# Nanobody substitutions against a DUF4431 domain-containing protein

The target is a DUF4431 domain-containing protein from Sutterellaceae.

Target sequence: MYRWLLAGLLGLTFTLSASAATYRYGTPVSVTGTLGSRQGVDCCNMGKEEVVEFPAIILDHPINTIPADRQDEEGPVNGVLIMQLVMGNDSQWKFYKNNQGHRARLTCSMFVAQTGHHLTQVLCNVDSMKKASPKDTFR

Starting nanobody, numbered sequentially: EVQLVESGGGLVQAGGSLRLSCAASGSISGIKEMGWYRQAPGKQRVVVASIASDGSITYSNSVKGRFTISRDNAKNTVYLQMNSLKPEDTAVYYCWLYLSPSRFYWGQGTQVTVSS

Modelled complex:
Amino acid sequence: MYRWLLAGLLGLTFTLSASAATYRYGTPVSVTGTLGSRQGVDCCNMGKEEVVEFPAIILDHPINTIPADRQDEEGPVNGVLIMQLVMGNDSQWKFYKNNQGHRARLTCSMFVAQTGHHLTQVLCNVDSMKKASPKDTFR
Amino acid sequence: EVQLVESGGGLVQAGGSLRLSCAASGSISGIKEMGWYRQAPGKQRVVVASIASDGSITYSNSVKGRFTISRDNAKNTVYLQMNSLKPEDTAVYYCWLYLSPSRFYWGQGTQVTVSS
Repeated sequence: MYRWLLAGLLGLTFTLSASAATYRYGTPVSVTGTLGSRQGVDCCNMGKEEVVEFPAIILDHPINTIPADRQDEEGPVNGVLIMQLVMGNDSQWKFYKNNQGHRARLTCSMFVAQTGHHLTQVLCNVDSMKKASPKDTFR
Repeated sequence: EVQLVESGGGLVQAGGSLRLSCAASGSISGIKEMGWYRQAPGKQRVVVASIASDGSITYSNSVKGRFTISRDNAKNTVYLQMNSLKPEDTAVYYCWLYLSPSRFYWGQGTQVTVSS
């Protein structure tokens, strides 16, 4: 099944005004996108990889991320489209579960992947989640 | 509801020691990994140490030889013994929990301040 490939392909074909917003890691920022599970390879339990589903946001538009401190050269990432979500509590998990397939506005404190349990290059540490408003559409 | 409660932070002089604790409670089953991250002002949250259910331990290079992570499985509690503290260790320390399948939880954090 091509579902994740098709989603990525559609995102690539509609980048006419492709000046992506740039955000610094560690600072809460607002992003919009569609909530949904993706598959990735989790490493490692007992030295073994396994395919798992993880919670994600698929952004309406790609973003760029940069270190907050120029001396911290860890991981500028261009063209971030999908972020794994790290929920802080069960209320956020319930919201995610109830809103899969729907657009949402999240406040994220972003960070780069650091372990084999981090399945996207940049992750969203979720500060808040709510349904997207009509003004959040790309009209 | 899953809860993570950190304790043990505070103000300490350089060269001193602190011990952080984090107790996990609530609807938890099958904890795969617990650990600690830290976040200094204006920086991203970064891994400090983690301990997996199979006993595997990982330390960041900046803390190896100074910090020791351990866990008490009966209490679902992870500890971080921090020795030879430096001003660069000043941060909010977040307990972290990984549950199957692919569910992460953070604590609210505990402040560690190391004065010269």

All structures and binding outcomes are computed predictions, untested by experiment.

## 1. E33S

In the nanobody's CDR1, E33 hydrogen-bonds to target H117. E33S is predicted to be very harmful to binding. The mutant has no reliable pose, perhaps because serine is too short to reach the histidine.

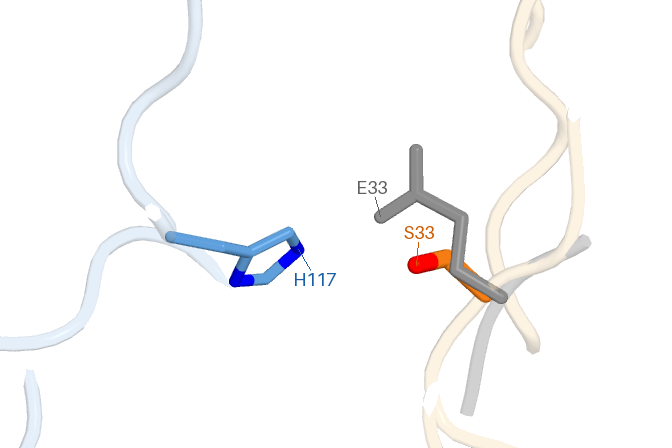
E33S overlaid on the earlier pose beside H117, with the old side chain gray, the new one orange and target residues blue. The close-ups each come from a single predicted structure, whose polar contacts are dashed; the text follows the consensus of the predictions, so the two can differ.

## 2. F104W

F104, in CDR3, packs against target V86 and H117. Predicted affinity for the F104W mutant goes down. Its placement becomes uncertain, and the larger indole may crowd the site.

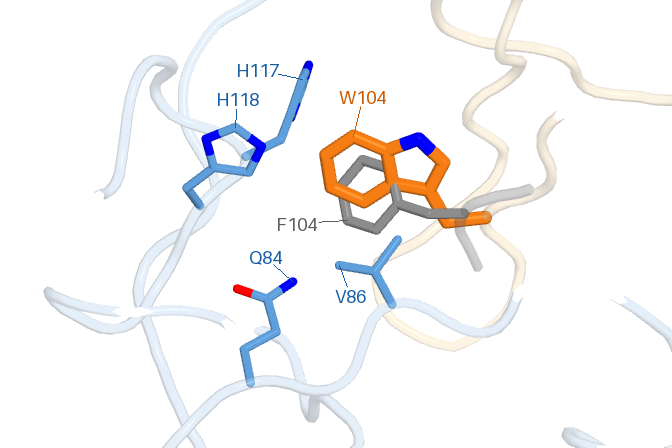
F104W with target Q84, V86, H117 and H118.

## 3. F104R

This substitution replaces the same ring, against target V86 and H117, with a charged chain. If F104R is introduced, the predicted verdict is severe impairment. No dependable complex emerges; burying a long cation beside valine is probably costly.

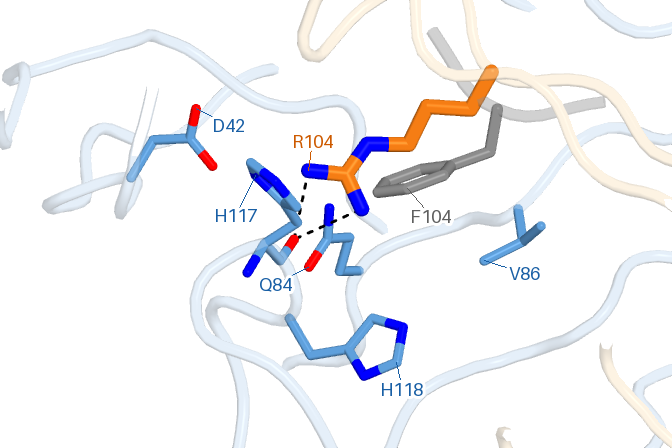
F104R with target D42, Q84, V86, H117 and H118.

## 4. F104I

Isoleucine offers a branched aliphatic alternative to the ring touching target V86 and H117. Benchmarked against the current lead, still the starting design, F104I ranks lower for predicted binding. The pose is unresolved, suggesting that hydrophobicity alone does not satisfy this position.

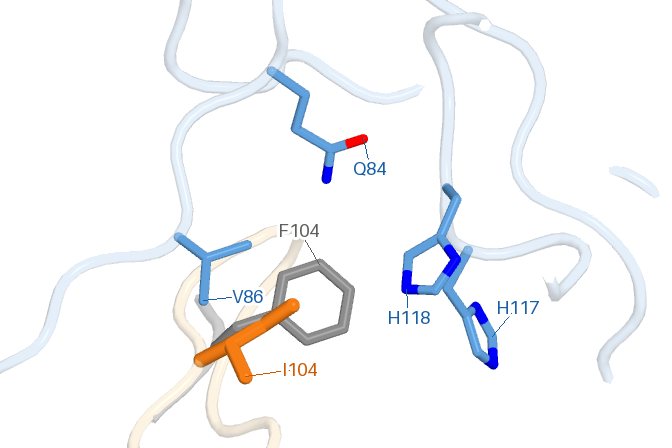
F104I with target Q84, V86, H117 and H118.

## 5. Y98W

CDR3 residue Y98 hydrogen-bonds to target D42 and rests against H117. For modelled binding, Y98W is strongly detrimental. The mutant cannot be placed with confidence. Tryptophan remains aromatic but lacks the hydroxyl that probably serves D42.

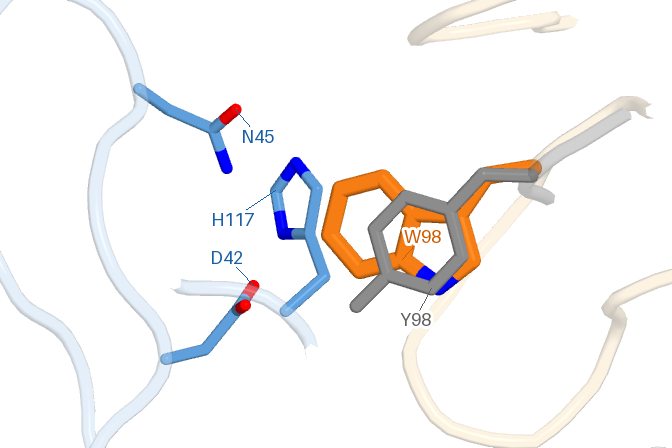
Y98W overlaid on the earlier pose, with target D42, N45 and H117.

## 6. W96R

W96, at the base of CDR3, only grazes target H117. Predicted affinity for W96R falls sharply, and no reliable pose remains. So slight a contact does not explain the loss; the indole may instead support the loop.

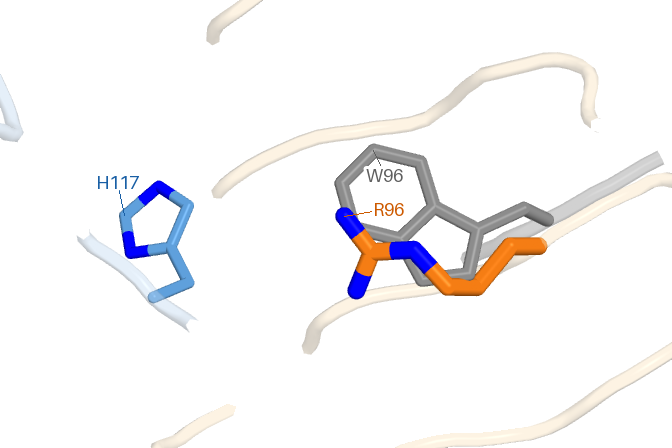
W96R with target H117.

## 7. S102K

S102, in CDR3, lies against target F54. With S102K, binding is expected to be greatly impaired. The docking is uncertain, possibly because a long, charged side chain fits poorly against this aromatic surface.

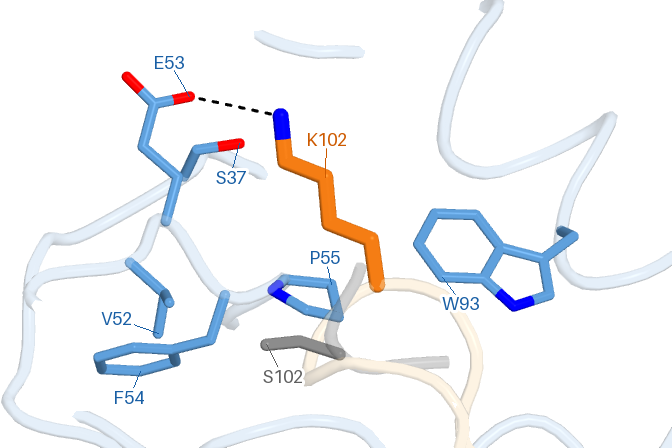
S102K with target V52, E53, F54, P55 and W93.

## 8. Y98Q

Glutamine replaces the CDR3 tyrosine that links target D42 and H117. Y98Q ranks far below the current lead for predicted binding and yields no trustworthy pose. Together with Y98W, this suggests that the site needs both tyrosine's ring and its hydroxyl.

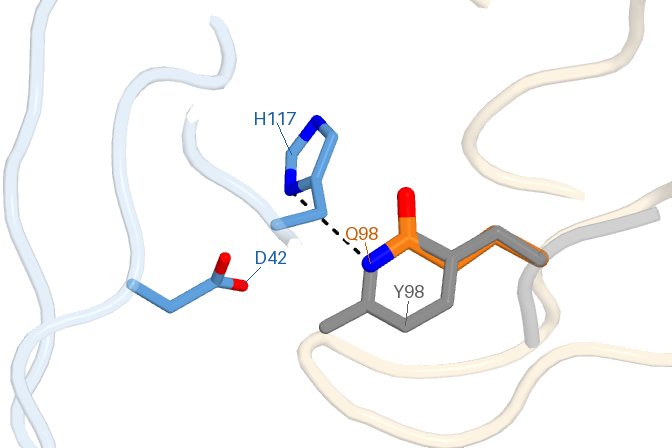
Y98Q with target D42 and H117.

## 9. P101S

P101, in CDR3, has no persistent contact with the target. P101S is predicted to benefit binding and becomes the current lead.

Serine makes no steady contact either. Elsewhere, nanobody E33 gains packing on target H117, Q44 a hydrogen bond to target E74, and S102 packing on target V52, while K43 loses its salt bridge to target D72. Releasing proline's backbone constraint may let the loop settle differently.

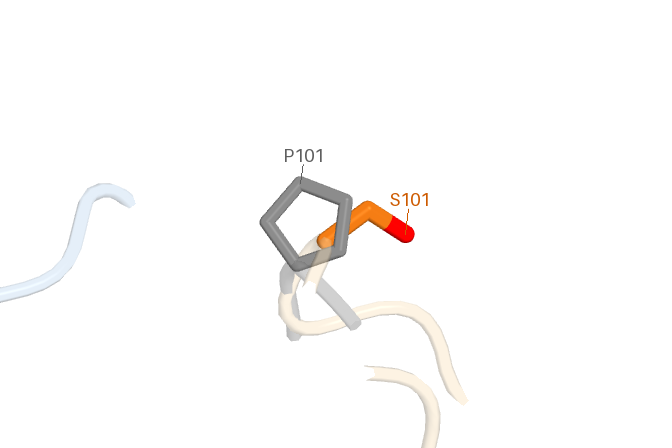
P101S, with no target residue close enough to draw.

## 10. K32D

In the current lead, CDR1 residue K32 forms salt bridges with target D42 and E50. Predicted affinity for K32D goes down. Aspartate loses both bridges and packs on target N45. Placing a negative charge near two carboxylates is probably unfavorable.

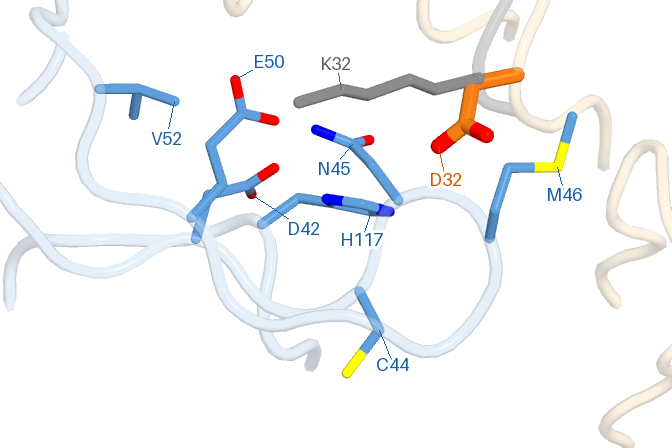
K32D with target D42, N45 and E50 among the surrounding residues.

## 11. E33S

E33S is now tested alongside P101S, where the glutamate both hydrogen-bonds to and packs on target H117. The predicted verdict is again severe impairment. Once more the pose is unreliable, consistent with a need for glutamate's reach.

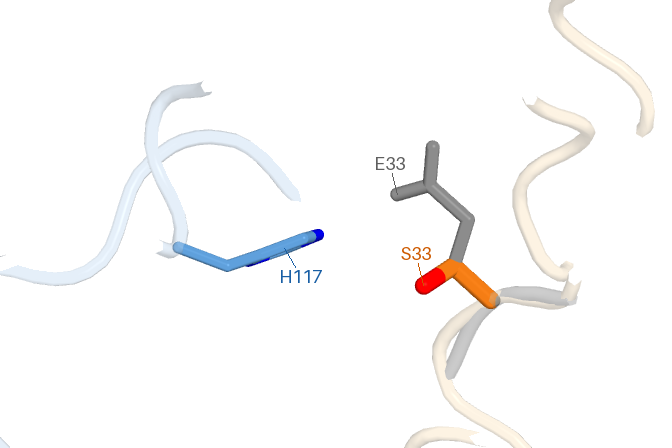
E33S overlaid on the earlier pose, with target H117.

## 12. R103I

R103, in CDR3, packs on target W93 but sits near the like charge of target K97. Against the current lead, R103I ranks far lower for predicted binding.

Isoleucine retains the W93 contact. However, nanobody K32 loses its bridge to target D42, E33 loses packing on target H117, and S102 shifts from target V52 to F54. Any relief of repulsion seems outweighed by these changes, and arginine may suit the indole better.

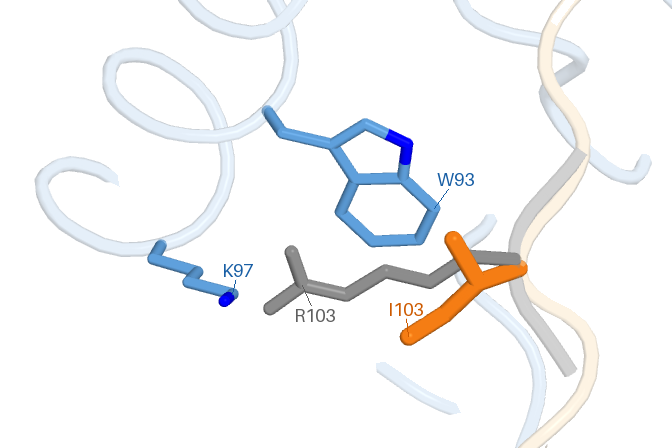
R103I with target W93 and K97.

## 13. F104T

In the current lead, F104 packs against target V86, H117 and H118. F104T is beneficial for predicted binding and is carried forward with P101S.

T104 hydrogen-bonds to the backbone of target M87, and its own backbone bonds to target W93. Nanobody R103 gains a salt bridge to target D90 and is no longer close to K97. Nanobody Y105 packs on target G88, with which W106 forms a backbone-to-backbone hydrogen bond. Packing of E33 on target H117 and of S102 on target V52 is lost.

A small polar residue may let CDR3 lie closer to the target backbone than tryptophan, arginine or isoleucine would, although those were tested without P101S.

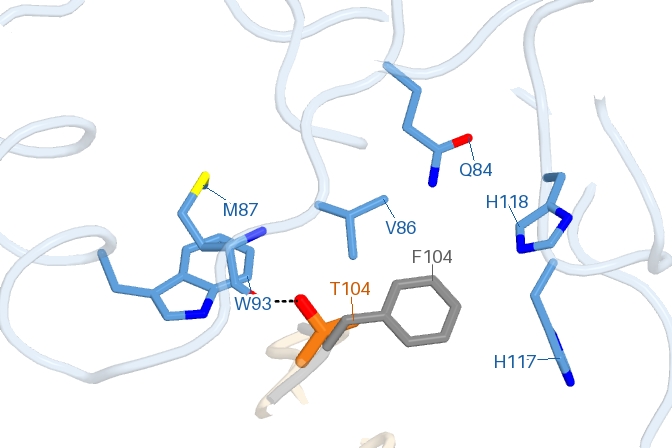
F104T with target V86, M87, W93, H117 and H118.

## 14. D54N

D54, in CDR2, packs against target M46. Predicted affinity for D54N stays about the same, so the substitution is not retained. Asparagine preserves the packing, although nanobody S53 loses a hydrogen bond to target N45. Charge appears to matter little here.

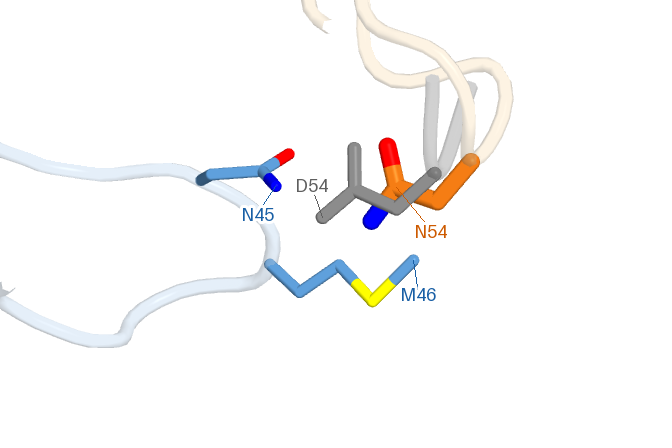
D54N with target N45 and M46.

## 15. W96T

In the current lead, CDR3 residue W96 has no steady target contact. If W96T is introduced, binding is expected to suffer greatly.

Threonine also lacks a steady contact, but nanobody T104 loses its hydrogen bonds to target M87 and W93 while gaining packing on V86, and R103 loses its bridge to target D90. As with W96R, the likely cause is lost support for CDR3.

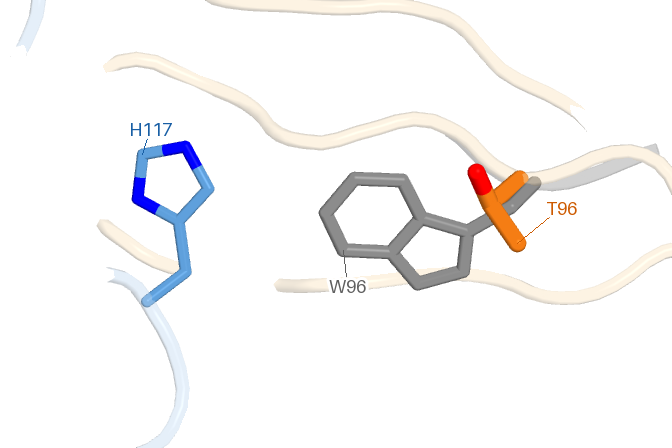
W96T with target H117.

## 16. Y98Q

Y98Q is revisited with P101S and F104T in place, where the tyrosine hydrogen-bonds to target D42 and packs on both D42 and H117. The mutant ranks far below the current lead for predicted binding. It again lacks a credible pose, suggesting that the remodelled loop still depends on tyrosine.

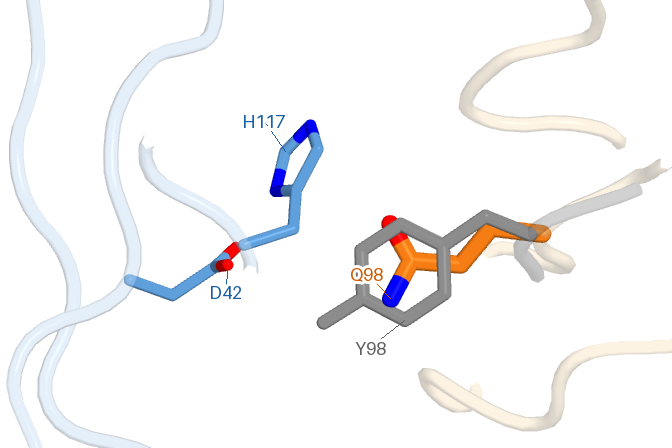
Y98Q overlaid on the earlier pose, with target D42 and H117.

## 17. K32I+M34I+S56G

In CDR1, K32 forms salt bridges with target D42 and E50, while M34 has no steady target contact; neither has S56 in CDR2. K32I+M34I+S56G is predicted to benefit binding, and all three substitutions join the current lead.

I32 gives up the bridges and packs on target N45, while I34 and G56 make no lasting contact. Nanobody E33 regains packing on target H117, S53 gains a hydrogen bond to the backbone of target M46, and V47 loses packing on target T115.

No substitution can be credited alone. The bridges are dispensable in this combination, so the K32D penalty may owe more to added negative charge than to their loss.

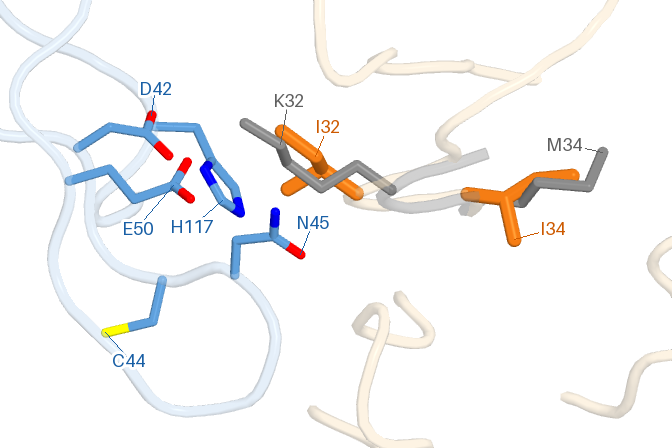
K32I and M34I with target D42, C44, N45, E50 and H117.

## 18. S100P

S100, in CDR3, makes no persistent target contact. Predicted affinity for S100P goes up, and the substitution is kept. Proline also has no steady partner, so contacts do not explain the gain. It may stiffen the loop in a favorable shape.

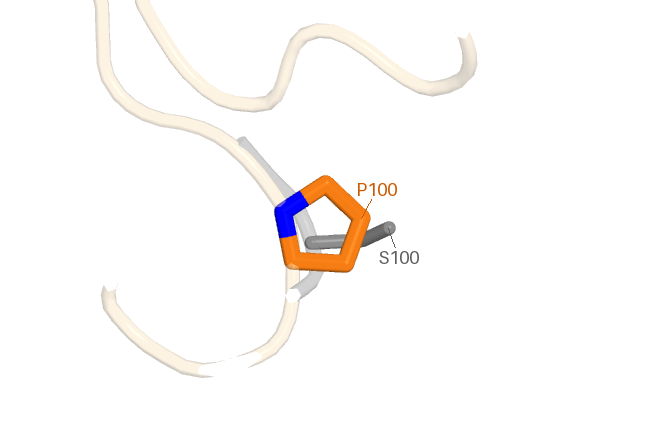
S100P, with no target residue close enough to draw.

## The best design

The best design is K32I+M34I+S56G+S100P+P101S+F104T. It ranks far above the starting nanobody for predicted binding, and its interface is modelled with confidence.

Final sequence: EVQLVESGGGLVQAGGSLRLSCAASGSISGIIEIGWYRQAPGKQRVVVASIASDGGITYSNSVKGRFTISRDNAKNTVYLQMNSLKPEDTAVYYCWLYLPSSRTYWGQGTQVTVSS

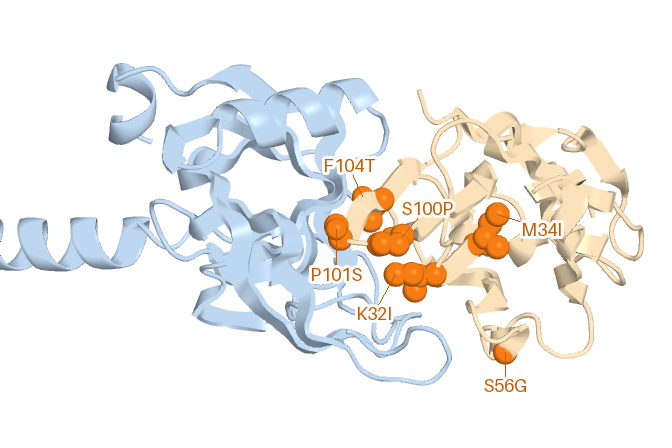
The final complex, with the target pale blue, the nanobody pale orange and side chains that differ from the start as orange spheres.

## What the predictions favor

Around target D42 and H117, the predictions favor tyrosine at nanobody position 98, supplying a ring and a hydroxyl, and glutamate at 33, which packs on H117 in the final model. Along target V86 to W93, they favor small, polar threonine at 104 and arginine at 103, which contacts W93 and pairs with D90. Nanobody Y105 and W106 extend this patch, though neither was varied.

Loop shape also appears important. Tryptophan is preferred at 96, where it finally packs on target V86, as are proline at 100 and serine at 101. Serine at 102 suits target F54, and position 54 accepts aspartate or asparagine against target M46. Isoleucine at 32 is supported only together with I34 and G56.

The framework adds contacts that were not probed by substitution: nanobody Y37 with target H118, K43 with D69, Q44 with Y25, F111 and V112, and R45 to V47 with Q114.

The predictions disfavor aspartate at 32, serine at 33, arginine or threonine at 96, tryptophan or glutamine at 98, lysine at 102, isoleucine at 103, and tryptophan, arginine or isoleucine at 104.